# Fitting a nanobody to a bacterial DUF4280 protein

The target is a bacterial protein containing DUF4280, a domain of unknown function. The sequence used here may cover only one domain of the protein.

Target sequence: MKPLLIQGTMLKCSFGSAPAPLMVLPDKKVNSMLPVAVSADHVPFLNILPFGMCSNPANPMVMAATAAAMGALTPVPCIPCTAEAWSGACGKVKVKGKPALNLDARLNCLYGGSIQAAAPMQPTVLL

The site is built mostly from loops and is largely hydrophobic. It includes the target's Phe45, Leu46, Leu49 and Pro50, along with Pro77, Ile79, Tyr111 and the helical Met61. The binder is a 119-residue nanobody, numbered sequentially along its chain rather than by an antibody scheme.

Starting nanobody: QVQLVESGGGLVQAGGSLRLSCTASGRTLDNYDWAWFRQAPGKEREFLATVMWVNDFTYYMDSVKGRFTISRDKGKNTVYLQMDSLKPEDTAVYYCTAFRTGYNFEYYWGQGTQVTVSS

Co-folded model of the target and the binder:
Amino acid sequence: MKPLLIQGTMLKCSFGSAPAPLMVLPDKKVNSMLPVAVSADHVPFLNILPFGMCSNPANPMVMAATAAAMGALTPVPCIPCTAEAWSGACGKVKVKGKPALNLDARLNCLYGGSIQAAAPMQPTVLL
Amino acid sequence: QVQLVESGGGLVQAGGSLRLSCTASGRTLDNYDWAWFRQAPGKEREFLATVMWVNDFTYYMDSVKGRFTISRDKGKNTVYLQMDSLKPEDTAVYYCTAFRTGYNFEYYWGQGTQVTVSS
Repeated sequence: MKPLLIQGTMLKCSFGSAPAPLMVLPDKKVNSMLPVAVSADHVPFLNILPFGMCSNPANPMVMAATAAAMGALTPVPCIPCTAEAWSGACGKVKVKGKPALNLDARLNCLYGGSIQAAAPMQPTVLL
Repeated sequence: QVQLVESGGGLVQAGGSLRLSCTASGRTLDNYDWAWFRQAPGKEREFLATVMWVNDFTYYMDSVKGRFTISRDKGKNTVYLQMDSLKPEDTAVYYCTAFRTGYNFEYYWGQGTQVTVSS
């Protein structure tokens, strides 16, 4: 079984210029450990934060910025358009009735990026 | 401590307009991104629009594009959401956020302001 993803796990996008932390919003309940991410934790700007700049030439916003720069590839701020839930590696482990995420989990951005846990991962502090 | 306070919500007739404001206190948030969300009763919180500090880049979800306008007053530590052509399905609590990613990660939420659109 591969390690589970938790609050603050660094993610990367295949066209992003920088990693960003996965946000797993806790309820107000007391929790003796960092929240575990589930397949529903894909909401743009709530769970999935911008990965710096997007350089995908097929992203319509990059195409427009590139055209305005006379053909010079011009990245734009990342918009993590993650309309669908995580897939690929949730296994049979469930948290609150939803599949937990592990290192095999994948998330697609409608602007062509593929999102996953950054590898090698920074050590995770468990509280 | 940074606090975000939304204002400008209320009751409005369908087809009407409201302008929401969100002001940060505690310190100036110069190089931050701002966003608006909403949450209707019994629904999940949904992202609506963002204005990013890089070139004041704006982005809108299709559900509000053309009707809502996000803007920022750099001098007043304030972001706005101008809401036009309001529909009953726009009824929700509206939240602003301000955030910065990277090694100095910060993410702040406001308390929300109610918007009710009557038919």

At the outset, the nanobody's CDR2 lies against the target's Pro77, Ile79 and Met61, and its CDR3 against Leu49 and neighboring residues, while framework aromatics cover Phe45 and Leu46. Each mutant is made from the running best and compared with it. All structures and effects described here are predictions from a structural model, plausible but unverified by experiment.

## M52W

Judged against the starting design, the M52W mutant is predicted to bind far worse. The binder's Met52, in CDR2, sits among the target's Phe45, Pro50, Pro77 and Ile79. With tryptophan there, the model cannot place the nanobody reliably. A rigid indole is probably too bulky for a space that suits a flexible chain, and Met52 stays.

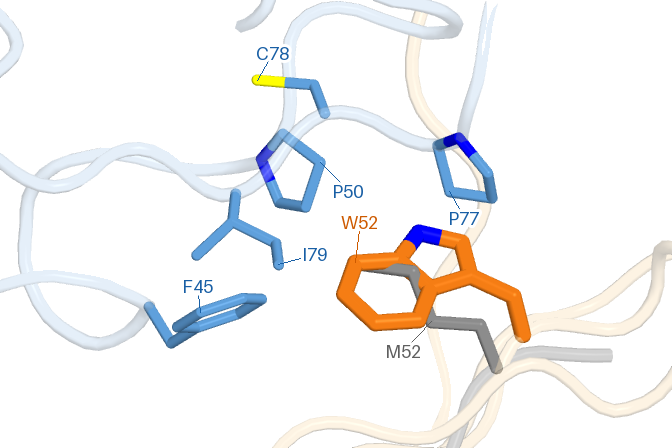
M52W near the target's Phe45, Pro50, Pro77 and Ile79, with the old side chain gray, the new one orange and target residues blue. These views use one predicted model apiece and draw its polar contacts as dashes; a bond that most other predictions lack is treated as absent in the text.

## F57L

Predicted affinity after F57L is reduced. The binder's Phe57, also in CDR2, touches the target's Met61, Pro77 and Ile79, and leucine keeps only the last two. Nearby, the binder's Met52 loses the target's Phe45, and its Tyr59 loses both Met61 and a hydrogen bond to Tyr111. The ring seems to help seat its neighbors, and it is retained.

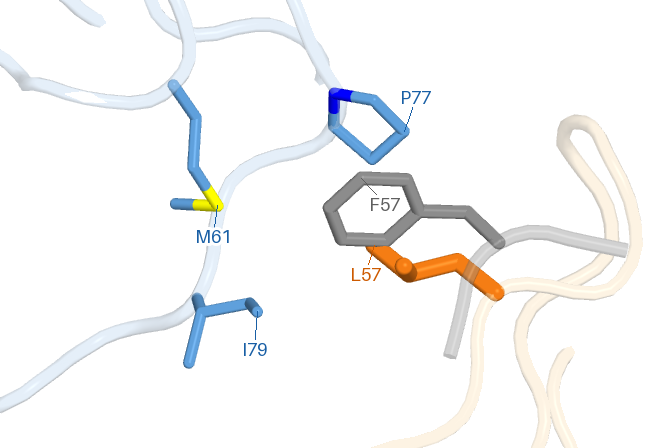
F57L beside the target's Met61, Pro77 and Ile79.

## Y59I and F105E

As a result of Y59I and F105E, much of the computed affinity is lost. In the running best, Tyr59 of CDR2 rests on the target's Met61 and Ile79 and hydrogen-bonds to Tyr111, while Phe105 of CDR3 covers Pro21, Met23 and Leu49. The mutant has no dependable binding geometry. Losing the hydroxyl or putting a charge on a nonpolar patch could each be responsible, and neither replacement is kept.

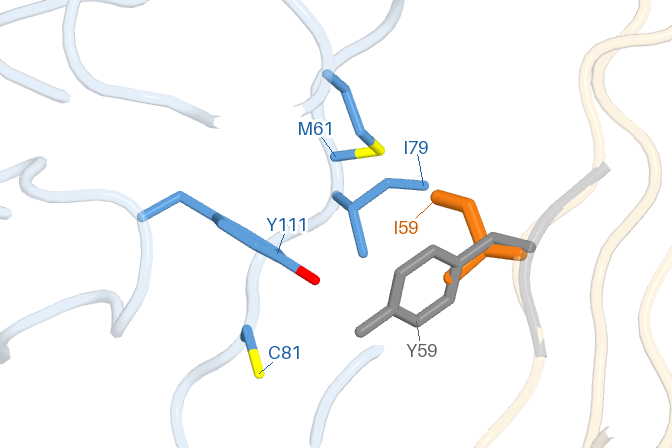
Y59I overlaid on the earlier design's pose, with the target's Met61, Ile79, Cys81 and Tyr111.

## M52I

Modeling suggests that the binder loses affinity upon M52I. Of methionine's partners on the target, isoleucine holds only Pro77, giving up Phe45, Pro50 and Ile79, and the binder's Tyr59 slips off Met61. A shorter, β-branched chain apparently lacks the reach, so being hydrophobic is not enough. Met52 remains.

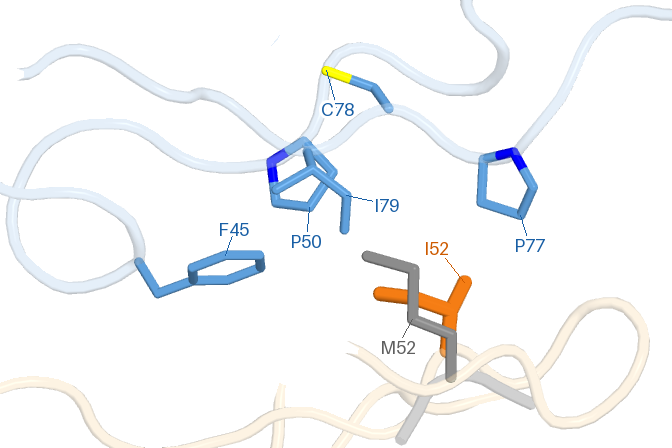
M52I among the target's Phe45, Pro50, Pro77 and Ile79.

## W53D and V54F

The mutant carrying W53D and V54F is predicted to bind better than the running best. Both positions are in CDR2. The binder's residue 53 has no persistent contact as either tryptophan or aspartate. At 54, valine touches only the target's Pro77, whereas phenylalanine also reaches the target's Met53. The binder's framework Phe47 picks up Pro44 as well. The extra nonpolar contact is a plausible explanation, but the replacements are not tested apart. Both go into the new running best.

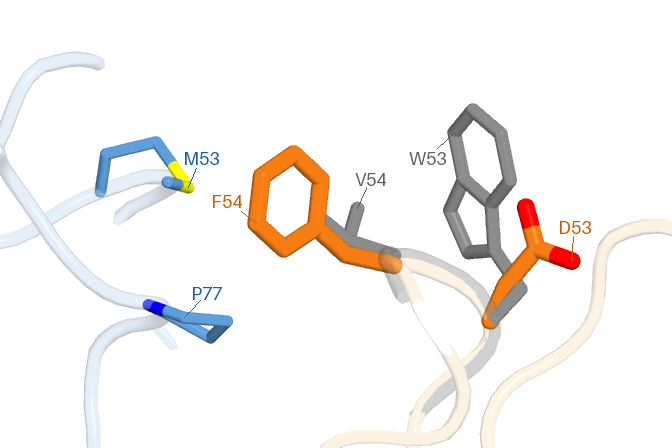
V54F and W53D with the target's Met53 and Pro77.

## F57L and F105N

Modeled affinity after F57L and F105N is sharply reduced. The binder's Phe57 normally lies on the target's Met61, Pro77 and Ile79, and its Phe105 now spans Pro21, Met23, Leu49 and Leu126. Without these rings, no convincing complex emerges. F57L alone was already unfavorable in the starting design, and a small polar asparagine probably adds to the damage, though its share is uncertain. The pair is dropped.

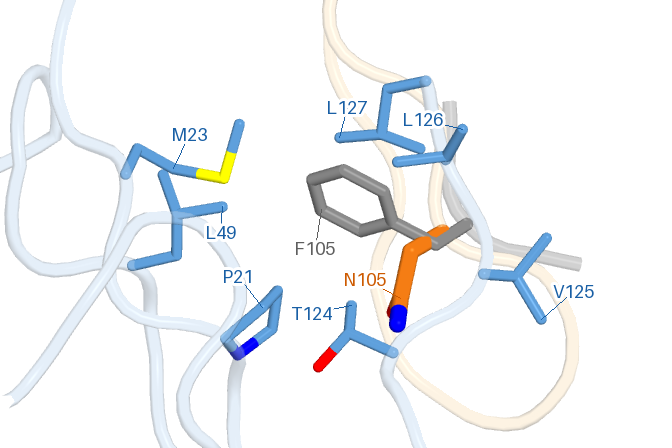
F105N facing the target's Pro21, Met23, Leu49 and Leu126.

## F99M

F99M costs the binder a great deal of predicted affinity. Phe99, in CDR3, lies against the target's Phe45 and Pro50. Methionine keeps Pro50 but trades Phe45 for Leu49. The ring-to-ring contact is gone, although that exchange alone does not clearly account for so large a drop. Phe99 is retained.

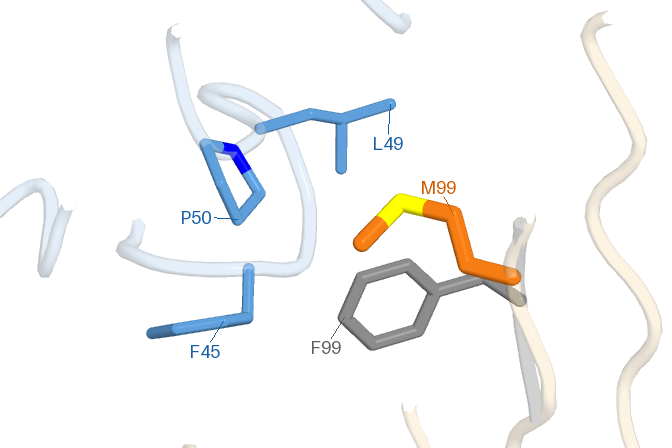
F99M next to the target's Phe45, Leu49 and Pro50.

## Y59V and T101I

The model suggests that, upon Y59V and T101I, the binder loses much of its affinity. Valine at 59 keeps the target's Ile79 but loses Met61 and Tyr111, hydrogen bond included. In CDR3, Thr101 only grazes the target's Pro50 in this comparison, whereas isoleucine sits against both Leu49 and Pro50. The contacts point to the missing tyrosine as the likelier cause, without establishing what isoleucine would do alone. Neither is carried forward.

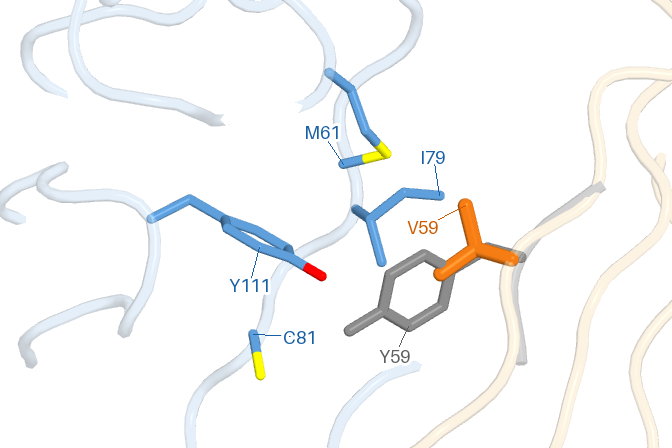
Y59V near the target's Met61, Ile79, Cys81 and Tyr111.

## F57Y

Set against the running best, F57Y is expected to bind worse. Tyrosine preserves the contacts with the target's Pro77 and Ile79 but, like leucine, lets go of Met61. The added hydroxyl may shift the ring in these nonpolar surroundings, so aromatic character alone does not seem sufficient. Phe57 stays.

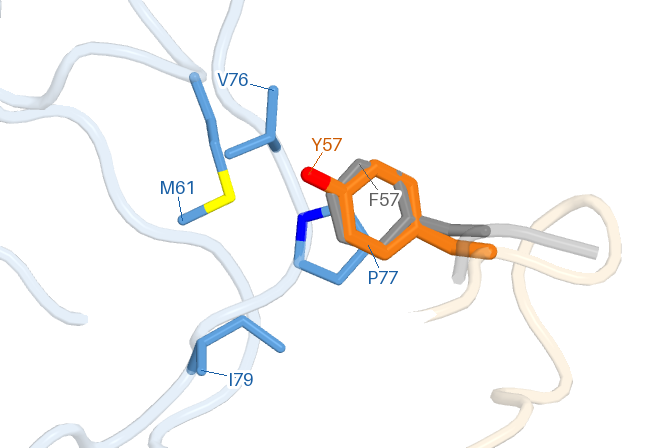
F57Y against the target's Met61, Val76, Pro77 and Ile79.

## F57E

Computed affinity after F57E is greatly reduced. Glutamate takes the place of the ring that covers the target's Met61, Pro77 and Ile79, and the model no longer settles on a complex. Burying a carboxylate there would presumably mean stripping away its water with no countercharge in return. The replacement is discarded.

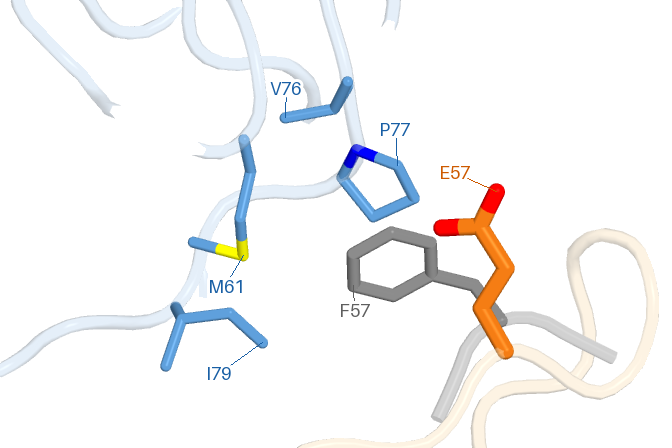
F57E with the target's Met61, Val76, Pro77 and Ile79.

## Y59R and Y107F

Together, Y59R and Y107F bring a large loss of predicted affinity. The binder's Tyr59 contacts the target's Met61 and Ile79 and hydrogen-bonds to Tyr111. Tyr107, in CDR3, touches Met23 and Leu49 and hydrogen-bonds to the backbone of Phe45. The mutant cannot be positioned with confidence. Arginine brings charge to a mostly nonpolar patch, and phenylalanine has no hydroxyl to offer the backbone, so either could be at fault. Neither is adopted.

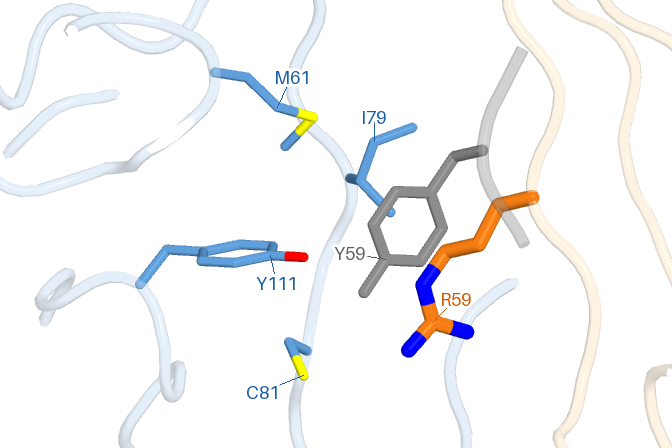
Y59R beside the target's Met61, Ile79, Cys81 and Tyr111.

## F54A and F57M

Modeling indicates that the binder gives up much of its affinity upon F54A and F57M. Alanine at 54 keeps the target's Pro77 but cannot reach its Met53. Methionine at 57 still touches Met61, Pro77 and Ile79, yet the binder's Tyr59 loses Met61 and its hydrogen bond to Tyr111. The two rings may together hold CDR2 in place, though their roles cannot be separated here. Both phenylalanines remain.

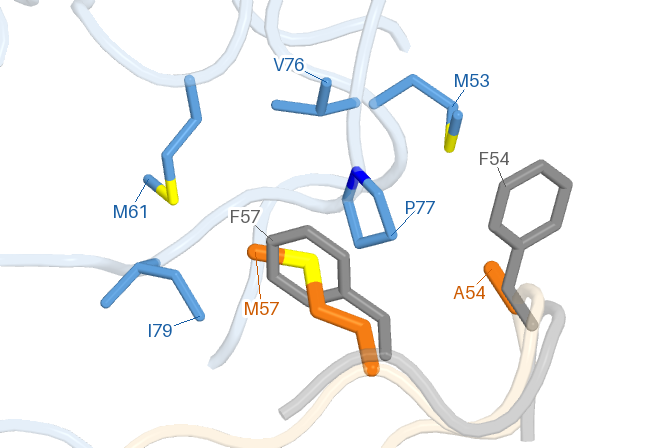
F54A and F57M with the target's Met53, Met61, Pro77 and Ile79.

## Y107R

The Y107R mutant is predicted to bind better than the running best. Arginine gives up tyrosine's contact with the target's Leu49 but keeps Met23, and it hydrogen-bonds to the backbone of Leu46 as well as Phe45. A guanidinium group can donate to neighboring carbonyls at once, which probably suits this stretch of loop, while the aliphatic stem offers some nonpolar surface. Arg107 joins the running best.

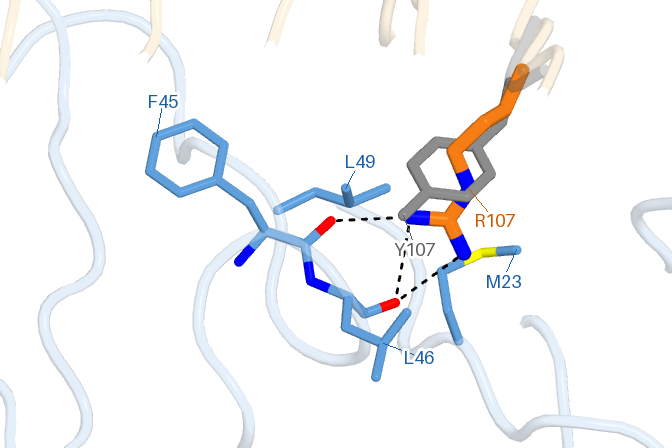
Y107R near the target's Met23, Phe45, Leu46 and Leu49.

## M52V and F57V

Expected affinity after M52V and F57V is much lower. By now the binder's Met52 touches the target's Pro50 and Pro77, and valine keeps only Pro77. Phe57 covers Met61, Val76, Pro77 and Ile79, whereas valine there makes no lasting contact. The binder's Tyr59 also loses Met61, and its Arg107 loses Met23. Shortening both side chains probably leaves CDR2 poorly packed, and the pair is set aside.

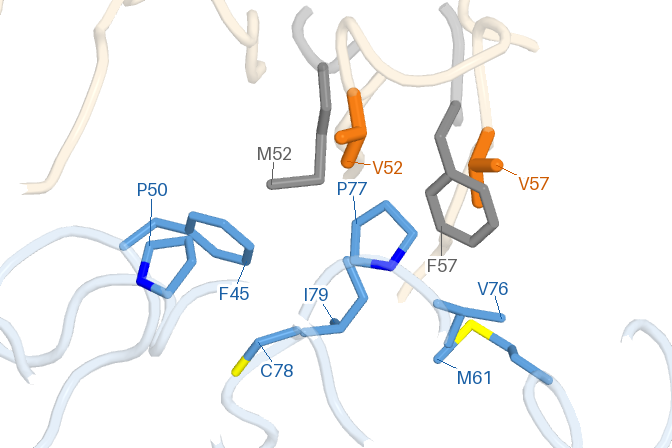
M52V and F57V among the target's Pro50, Met61, Val76, Pro77 and Ile79.

## F99L

With F99L, predicted affinity is neither appreciably gained nor lost. Leucine exchanges the target's Phe45 and Pro50 for Leu49. The binder's framework Arg45 gains Leu46, its Phe105 gains Ala20 but loses Met23, and its Thr101 loses Leu49. These shifts may roughly cancel. Since leucine and methionine both give up the target's Phe45, that loss cannot by itself explain why methionine fared so poorly, albeit in an earlier background. The running best keeps Phe99.

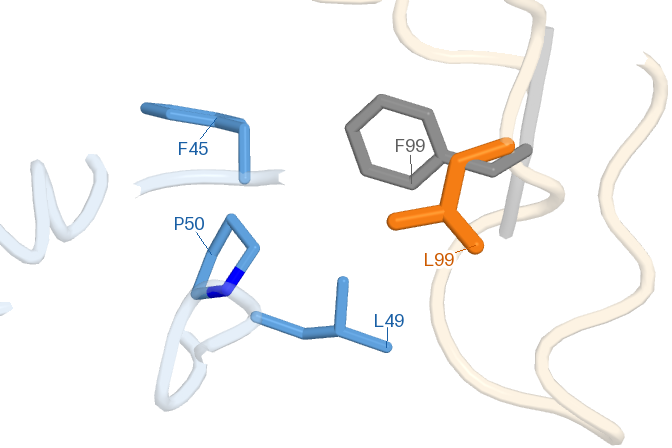
F99L by the target's Phe45, Leu49 and Pro50.

## Y59E

The model suggests a steep fall in affinity upon Y59E. Glutamate retains only the target's Ile79, losing Met61 and both the packing and the hydrogen bond with Tyr111, and the binder's Arg107 comes off Met23. This single replacement shows that position 59 matters in its own right. A carboxylate can accept hydrogen bonds, but it presumably lacks the reach and flat nonpolar face of tyrosine, which stays.

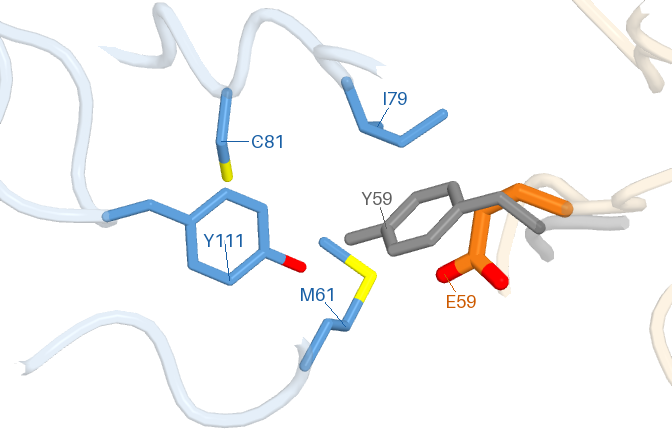
Y59E facing the target's Met61, Ile79, Cys81 and Tyr111.

## R107E

Compared with the running best, R107E is predicted to bind far worse. Arginine touches the target's Met23 and hydrogen-bonds to the backbone of Phe45 and Leu46, while the glutamate mutant yields no trustworthy complex. Tyrosine and arginine can both donate hydrogen bonds, but a carboxylate cannot and would likely be repelled by carbonyl oxygens. Arg107 is kept.

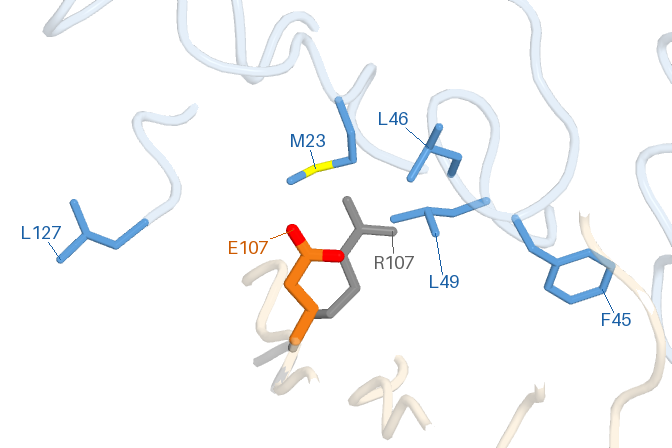
R107E overlaid on the earlier design's pose, with the target's Met23, Phe45, Leu46 and Leu49.

## T101M

Predicted affinity after T101M is improved. In the running best, Thr101 of CDR3 touches only the target's Leu49. Methionine keeps that contact and extends to Ala20, and the binder's Arg45 comes to rest on Leu46. A longer, flexible nonpolar chain seems to cover surface that threonine cannot reach. Met101 is carried forward.

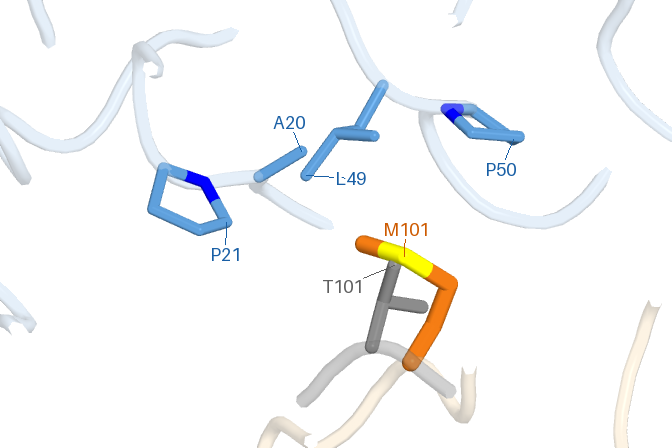
T101M with the target's Ala20, Pro21, Leu49 and Pro50.

## The resulting design

The best design overall carries W53D, V54F, T101M and Y107R. It is predicted to bind far better than the starting nanobody, and its interface is modeled with confidence.

Final nanobody: QVQLVESGGGLVQAGGSLRLSCTASGRTLDNYDWAWFRQAPGKEREFLATVMDFNDFTYYMDSVKGRFTISRDKGKNTVYLQMDSLKPEDTAVYYCTAFRMGYNFERYWGQGTQVTVSS

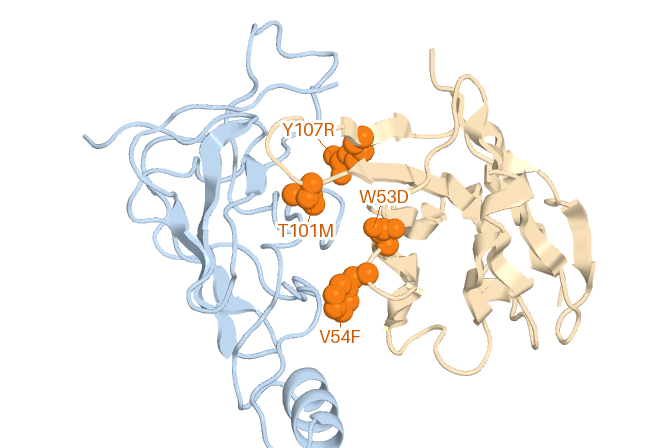
The whole final complex, with the target pale blue, the binder pale orange and the side chains that differ from the start as orange spheres.

## What this target wants from a binder

The predictions favor broad nonpolar coverage with a few well-placed hydrogen bonds. In CDR2, they favor Phe57 over the target's Met61, Val76, Pro77 and Ile79, and Tyr59 alongside it, bonded to the target's Tyr111. No mutant that alters either does as well. Position 52 prefers a slender methionine against the target's Pro50 and Pro77. Phe54 usefully appears to extend the patch to the target's Met53, though it is only seen together with Asp53 in the binder.

In CDR3, the predictions favor a hydrogen-bond donor at 107, with arginine the best tried, facing the backbone of the target's Phe45 and Leu46. Position 101 benefits from a long nonpolar chain reaching Ala20 and Leu49, and position 99 takes phenylalanine or leucine. Phe105 covers the target's Met23, Leu49 and Leu126 and seems worth keeping, although it is never replaced alone. The framework's Phe37, Arg45, Phe47 and Trp109 complete the packing around the target's Pro44, Phe45 and Leu46, but are untested.

The predictions argue against glutamate at binder positions 57, 59 and 107, bulky or β-branched residues at 52, and methionine at 99. At 57, even leucine or tyrosine lowers the modeled affinity, so shape appears to matter as well as hydrophobicity.